Interviewer: One isoleucine sits amid the binding site on our target, a DUF4116 domain-containing protein from Clostridioides difficile. The target sequence is: EICLEAVSRRGYSLEDVRWDELNLTKEQTYNLYMSAVKENGYALRYIKEEKEELCIEAVMQNGLALEYVDKQTQEICLIAVREDGQALEYVREQTEEICLEAIRQEASMLGN

The starting 68-residue minibinder is: QSKKALKKARSLAKLLIHIAKSPSIGKESITKLYKEVTEILPEAFKGDPELKKEALKIIEKAYEKVMQ

Here is the predicted structure of the unmutated complex.
């Protein structure tokens, strides 16, 4: 029981969760996943039931989390490269729009 | 600041080279991306023309390499 609250509040690794001992509902499990990816987008790595909303949140938190997105849509790729242009290296289907946004993001960092 | 800016220009150059390796991205798209970069760079370095010139050389070398 304290593992659920600790993961929800502190973003502890989903890898360490004892799922068989927690008896979570699907809603509780989803809320735990969402909390983990909001804390650390790389938590997506340990999520087996990948939903689009979790992927979007993960790449919004960290564009490089795109590496762990199984089903890459144009929208998710655009969000990822807008957050970090280096995420382009993880885009499986590069389009001109995605490449342009990646270049624009990297170029915008030059003046900072 | 200038060292960080040049490092980012090199990162951008590497990104352009990476894009050029994609079979779905043709040379016309590479030229378009290069032009977008050269239009953005002047604003990023407007207060430092020597740094701008150096950053442009880095990007230009990458473009020339991928277009050969």
């Amino acid at each position: 029981e304290i593992c659920l609250e600790a993961v929800s509040r502190r973003g502890y690794s989903l890898e360490d969760v004892r799922w068989d001992e927690l008896n979570l509902t699907k809603e509780q499990t989803y809320n735990l996943y969402m909390s983990a990816v909001k804390e650390n987008g790389y938590a997506l790595r340990y999520i087996k039931e990948e939903k689009e909303e979790l992927c979007i949140e993960a790449v919004m938190q960290n564009g490089l989390a795109l590496e762990y997105v199984d089903k890459q849509t144009q929208e998710i790729c655009l969000i990822a490269v807008r957050e970090d242009g280096q995420a382009l290296e993880y885009v499986r289907e590069q389009t001109e729009e995605i490449c342009l946004e990646a270049i624009r993001q990297e170029a915008s960092m030059l003046g900072n | 600041q200038s060292k960080k800016a040049l490092k980012k220009a090199r990162s951008l150059a590497k990104l352009l080279i990476h894009i050029a390796k994609s079979p779905s991205i043709g040379k016309e798209s590479i030229t378009k991306l290069y032009k977008e970069v050269t239009e953005i760079l002047p604003e990023a370095f407007k207060g430092d023309p020597e740094l701008k010139k150096e950053a442009l050389k880095i990007i230009e070398k990458a473009y020339e390499k991928v277009m050969q």

How do they meet?

Designer: That isoleucine, I103, touches binder L12, L15 and I19. Two binder helices cover a hydrophobic strip running from L88 and C99 to L110, with salt bridges at E96 and R104. Residues numbered 85 and above are the target's; lower numbers are the binder's. All structures and outcomes here are computed, not measured.

Interviewer: How does I40S+L41Q compare with the start?

Designer: It probably matches it. On the second helix, serine gives up I40's packing against R104 and only grazes A107, while glutamine trades L110 for A107. E36 now packs against R104, perhaps compensating. The start remains the working design.

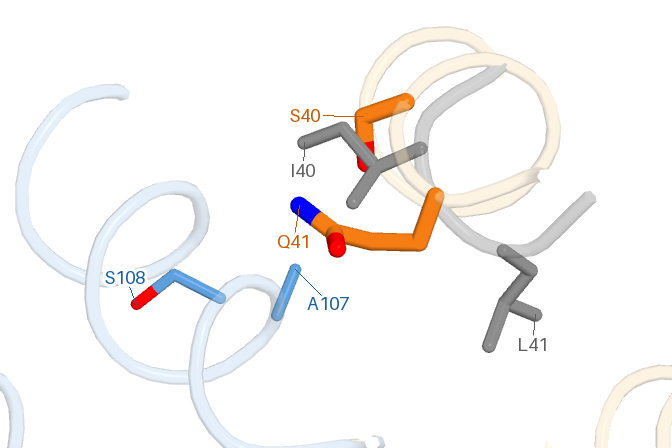
I40S+L41Q near target A107 and S108, with the old binder overlaid on the new pose: old side chains gray, new orange, target blue. In every panel, a dashed line is a polar contact in that particular model; a bond that most other predictions lack is treated as absent in the text.

Interviewer: Is K8M+L12V+H18R+I19F a gain, a loss or neutral?

Designer: A large predicted loss, with no reliable pose. These first-helix positions supply packing on L110, I103 and C99, plus a hydrogen bond to Q94. Phenylalanine may crowd position 19, but the four effects are inseparable.

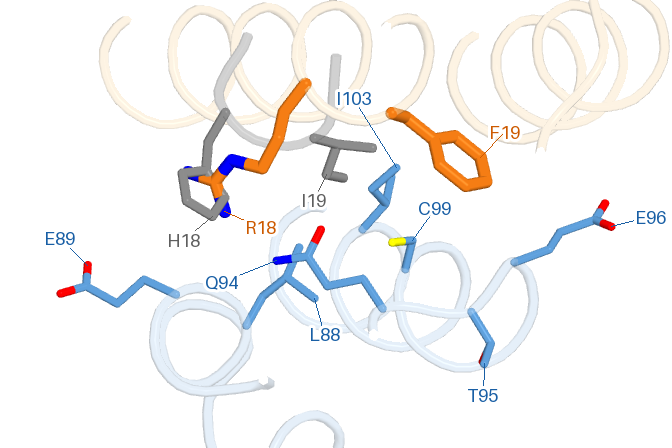
H18R and I19F with target L88, Q94, C99 and I103.

Interviewer: Does I25N+I40F leave binding unchanged?

Designer: No, predicted binding falls, and the pose becomes uncertain. I25, in the loop between the helices, covers C99, which polar asparagine may do poorly. Phenylalanine could also be too bulky against R104 and A107.

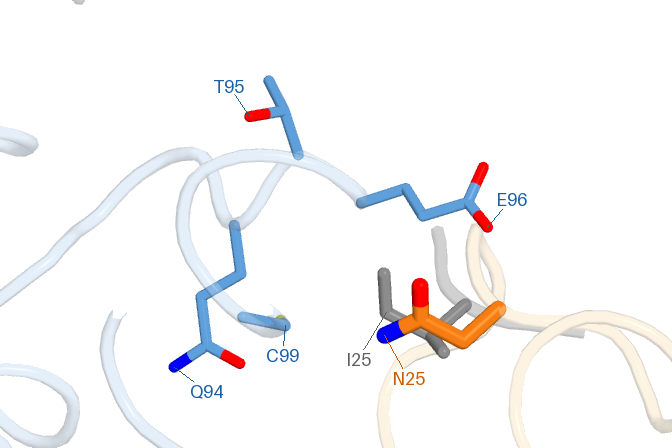
I25N with target Q94, T95, E96 and C99.

Interviewer: Is L12A+L15E+E36Q+F45R predicted to bind more strongly?

Designer: No, it appears far weaker and has no dependable pose. It shrinks one I103 partner, charges another, neutralises the partner of R104 and replaces the ring on L110. Burying glutamate near E106 is plausibly costly, though nothing isolates it.

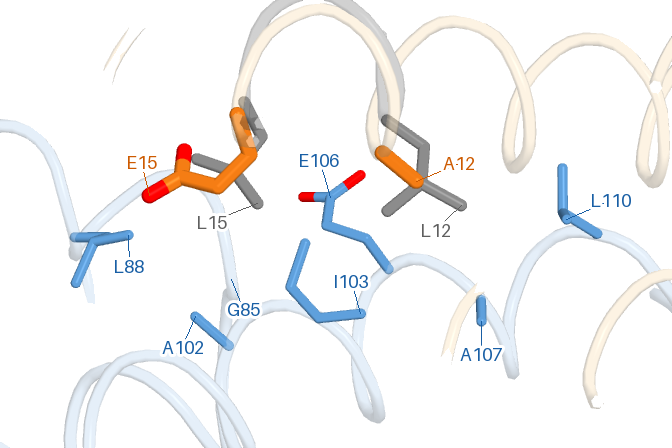
L12A and L15E, overlaid on the earlier pose, with target L88, I103, E106 and A107.

Interviewer: Should we expect improvement from A9I+S11T+K32R+F45W?

Designer: No, expect no meaningful change. On the first helix, I9 packs on L110, which alanine only brushes, but T11 loses serine's hydrogen bond to Q86. R32 keeps the E96 salt bridge and W45 stays on L110. None is kept.

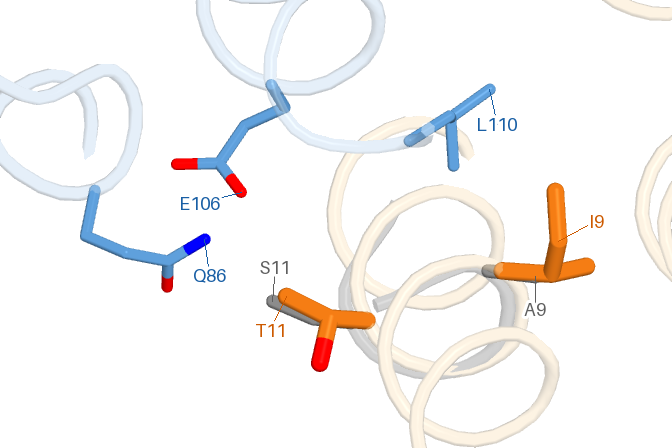
A9I and S11T with target Q86, E106 and L110.

Interviewer: How does K32R+L33I affect the bound state?

Designer: It is predicted to be stabilised, and this becomes the working design. On the second helix, arginine keeps the E96 salt bridge and adds packing there. Isoleucine retains L100 and shifts from C99 to I103. K32R also appears in the previous, neutral variant, which hints at L33I without isolating it.

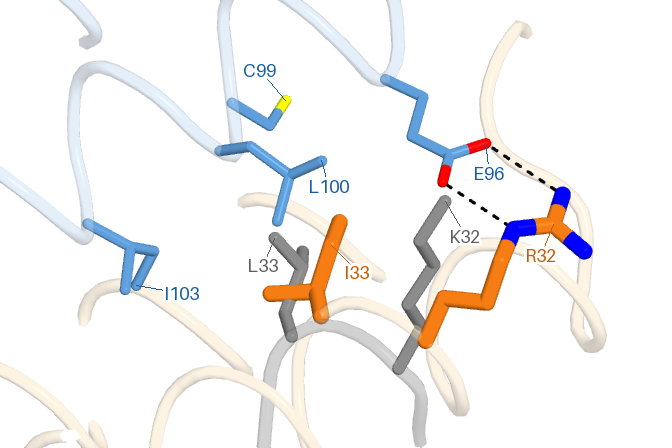
K32R+L33I with target E96, C99, L100 and I103.

Interviewer: How does Q1S+G26S compare with that?

Designer: It probably performs the same, so we leave it. Neither the chain's first residue nor this loop position holds a steady target contact, before or after.

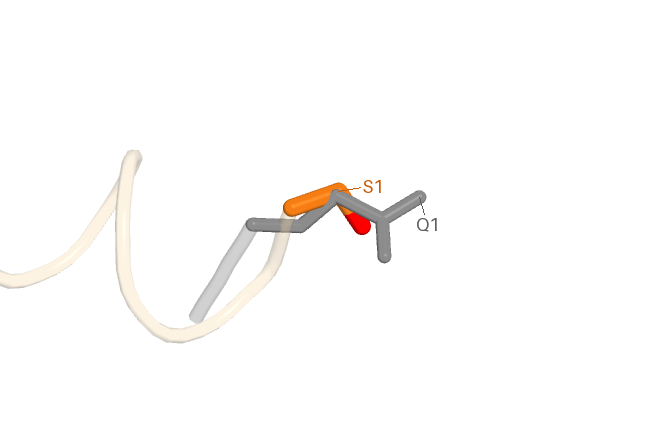
Q1S, with no target residue close enough to draw.

Interviewer: Gain, loss or neutral for L15F+R32F?

Designer: A predicted loss. F15 keeps leucine's contacts and adds G85, but F32 abandons the E96 salt bridge for packing on L100, and H18 loses its hydrogen bond to Q94. Extra nonpolar contact apparently fails to repay the lost polar pairings.

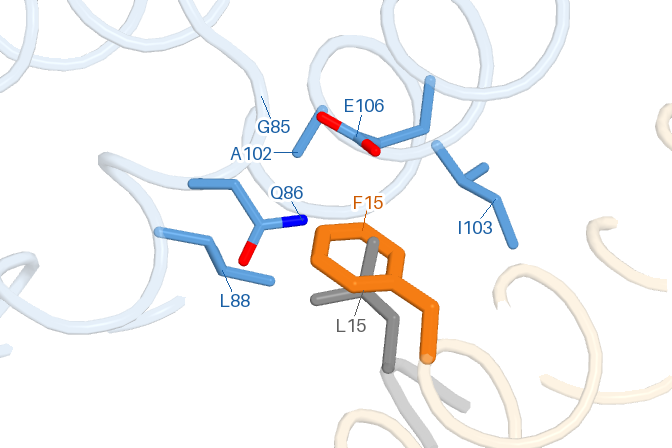
L15F with target G85, L88, A102, I103 and E106.

Interviewer: Does K8I+S22P leave binding where it is?

Designer: No, predicted binding rises greatly, and both mutations carry forward. I8 keeps lysine's packing on M109 and L110 and adds E106; an uncharged, branched side chain may suit that greasy end. P22 gives up a faint Q94 contact but might stiffen the loop. Meanwhile, I19's backbone replaces H18 in hydrogen bonding to Q94, and S11 packs on E106 while L15 leaves A102.

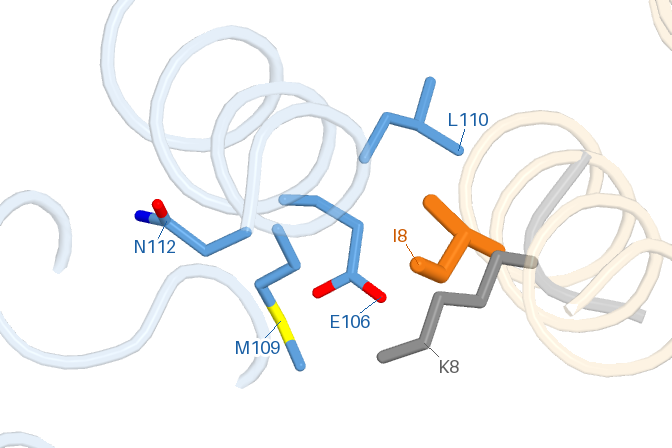
K8I with target E106, M109 and L110.

Interviewer: Is K4R+S11T+K14R+I40L predicted to bind more strongly?

Designer: Yes, it appears stronger and becomes the working design. R4 hydrogen bonds to the backbone of M109, a residue lysine only grazes. Position 14, previously idle, now hydrogen bonds to Q86 and forms a salt bridge with E89, plausibly through arginine's reach. T11 packs on Q86 and E106 in place of serine's hydrogen bonds, and L40 adds R104 to its A107 contact. The credit belongs to the set.

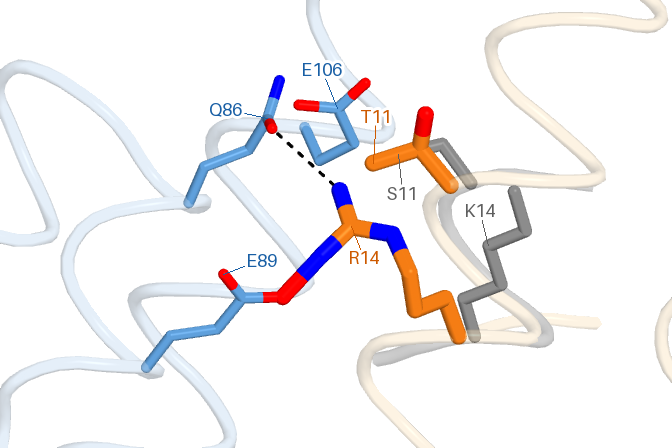
S11T and K14R with target Q86, E89 and E106.

Interviewer: Should I19V+S29G improve the binder?

Designer: No, expect a decline. The shorter valine keeps C99 and the backbone bond to Q94 but loses L88 and I103. Glycine removes S29's hydrogen bond to E96 and may loosen the second helix. New contacts from P23, I25 and I33 seem insufficient to compensate.

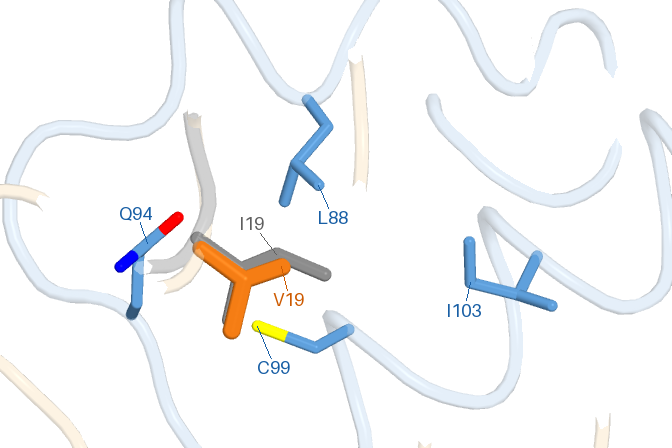
I19V with target L88, Q94, C99 and I103.

Interviewer: What does L12I+L41N do to the bound state?

Designer: It is predicted to be essentially unaltered, so the working design stands. I12 keeps E106 and A107 but leaves I103, as does I19; L16 picks up that contact, perhaps offsetting them. Asparagine at 41 forfeits only a faint touch on L110.

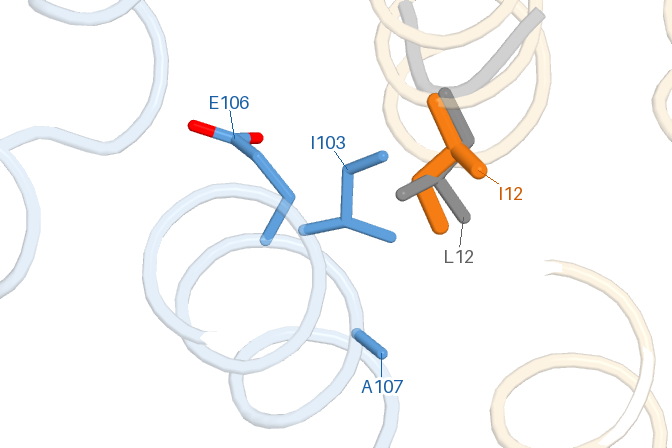
L12I with target I103, E106 and A107.

Interviewer: How does L12R+E36D measure up to the working design?

Designer: It probably underperforms. R12 hydrogen bonds to the I103 and R104 backbones and forms a salt bridge with E106, while D36 preserves glutamate's contacts. However, R4 loses its M109 bond and T11 leaves Q86 and E106. Accommodating a long, charged residue may displace the first helix.

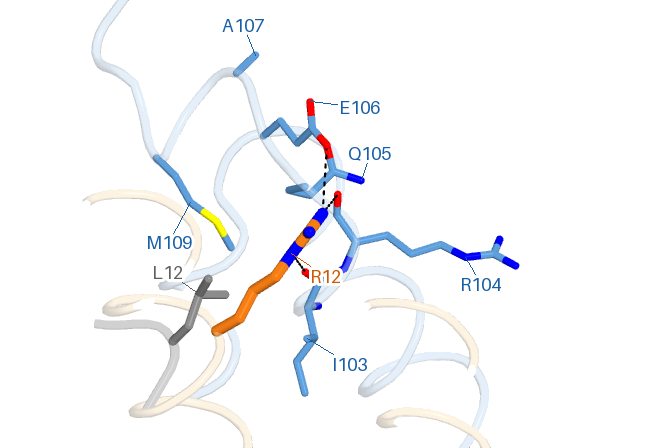
L12R with target I103, R104, E106 and M109.

Interviewer: Is L12G+I33A+L40N+A44V a gain, a loss or neutral?

Designer: A large predicted loss, without a trustworthy pose. Glycine and alanine strip side-chain bulk from I103, asparagine puts a polar group by A107, and valine enlarges a contact with L110. Lost hydrophobic coverage is the likeliest explanation.

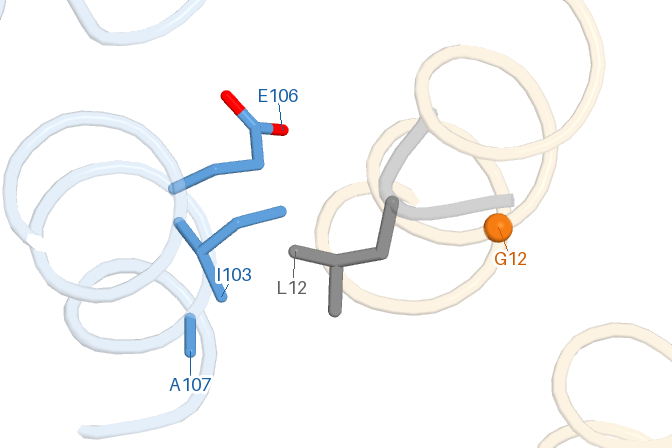
L12G, overlaid on the earlier pose, with target I103, E106 and A107.

Interviewer: Is binding unchanged with I8F+I25V?

Designer: No, it is predicted to drop sharply. F8 trades M109 for A107, and V25 keeps Q94 and T95 but no longer reaches C99. R4's bond to M109 also goes, along with some packing by T11 and L12. Both ends of the interface may fit less well, though these changes hardly explain so large a drop.

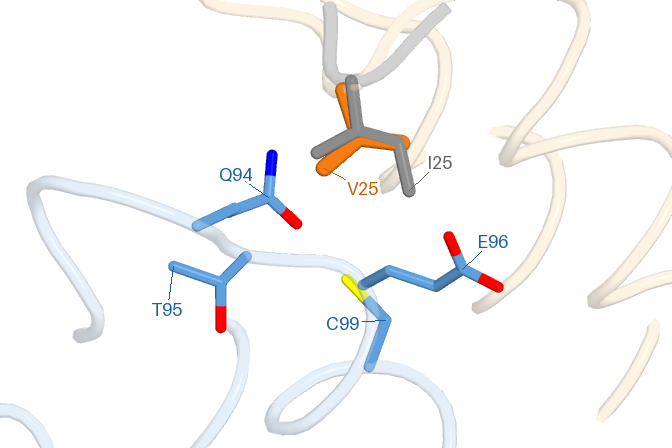
I25V with target Q94, T95, E96 and C99.

Interviewer: Is R4E+H18I predicted to bind more strongly?

Designer: No, it appears comparable and is not kept. E4 loses the M109 hydrogen bond. I18 retains packing on L88 and E89, loses histidine's bond to the L88 backbone and takes over I19's backbone bond to Q94. Neither lost bond looks essential.

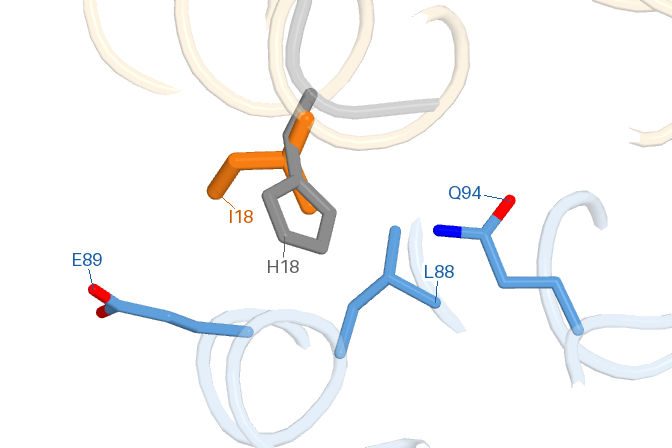
H18I with target L88, E89 and Q94.

Interviewer: Which design comes out best overall?

Designer: The one carrying K4R+K8I+S11T+K14R+S22P+K32R+L33I+I40L. It is predicted to bind far better than the start, with a confidently modelled interface. Its sequence is: QSKRALKIARTLARLLIHIAKPPSIGKESITRIYKEVTELLPEAFKGDPELKKEALKIIEKAYEKVMQ

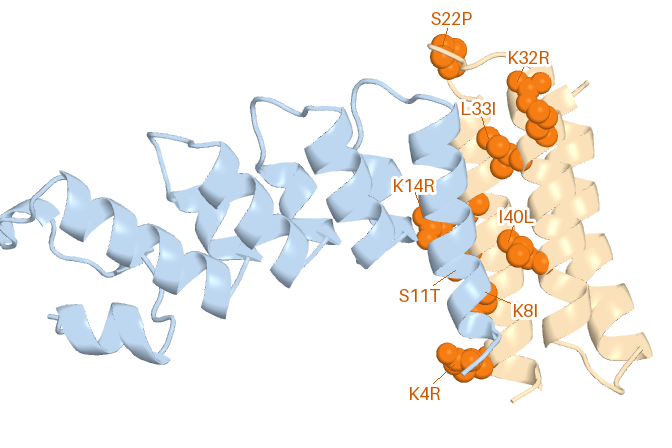
The final complex, with the target pale blue, the binder pale orange and side chains changed from the start as orange spheres.

Interviewer: What does this target want from a binder?

Designer: The predictions favor medium-sized aliphatic side chains along its hydrophobic strip: L12, L15, I19 and I33 around I103, I8 against M109 and L110, I25 over C99, and L40 beside A107. Around that, they favor polar partners: R14 for Q86 and E89, S29 and R32 for E96, and an acid at 36 for R104. Proline at 22 accompanies the largest predicted gain, while positions 1, 4, 26 and 41 look tolerant.

They argue against shrinking the residues at 19, 25 or 33, putting charge at 12 or 15, and placing phenylalanine at 8, 15, 19, 32 or 40. Each warning comes from combined mutations, so it is a tendency rather than a rule for one position.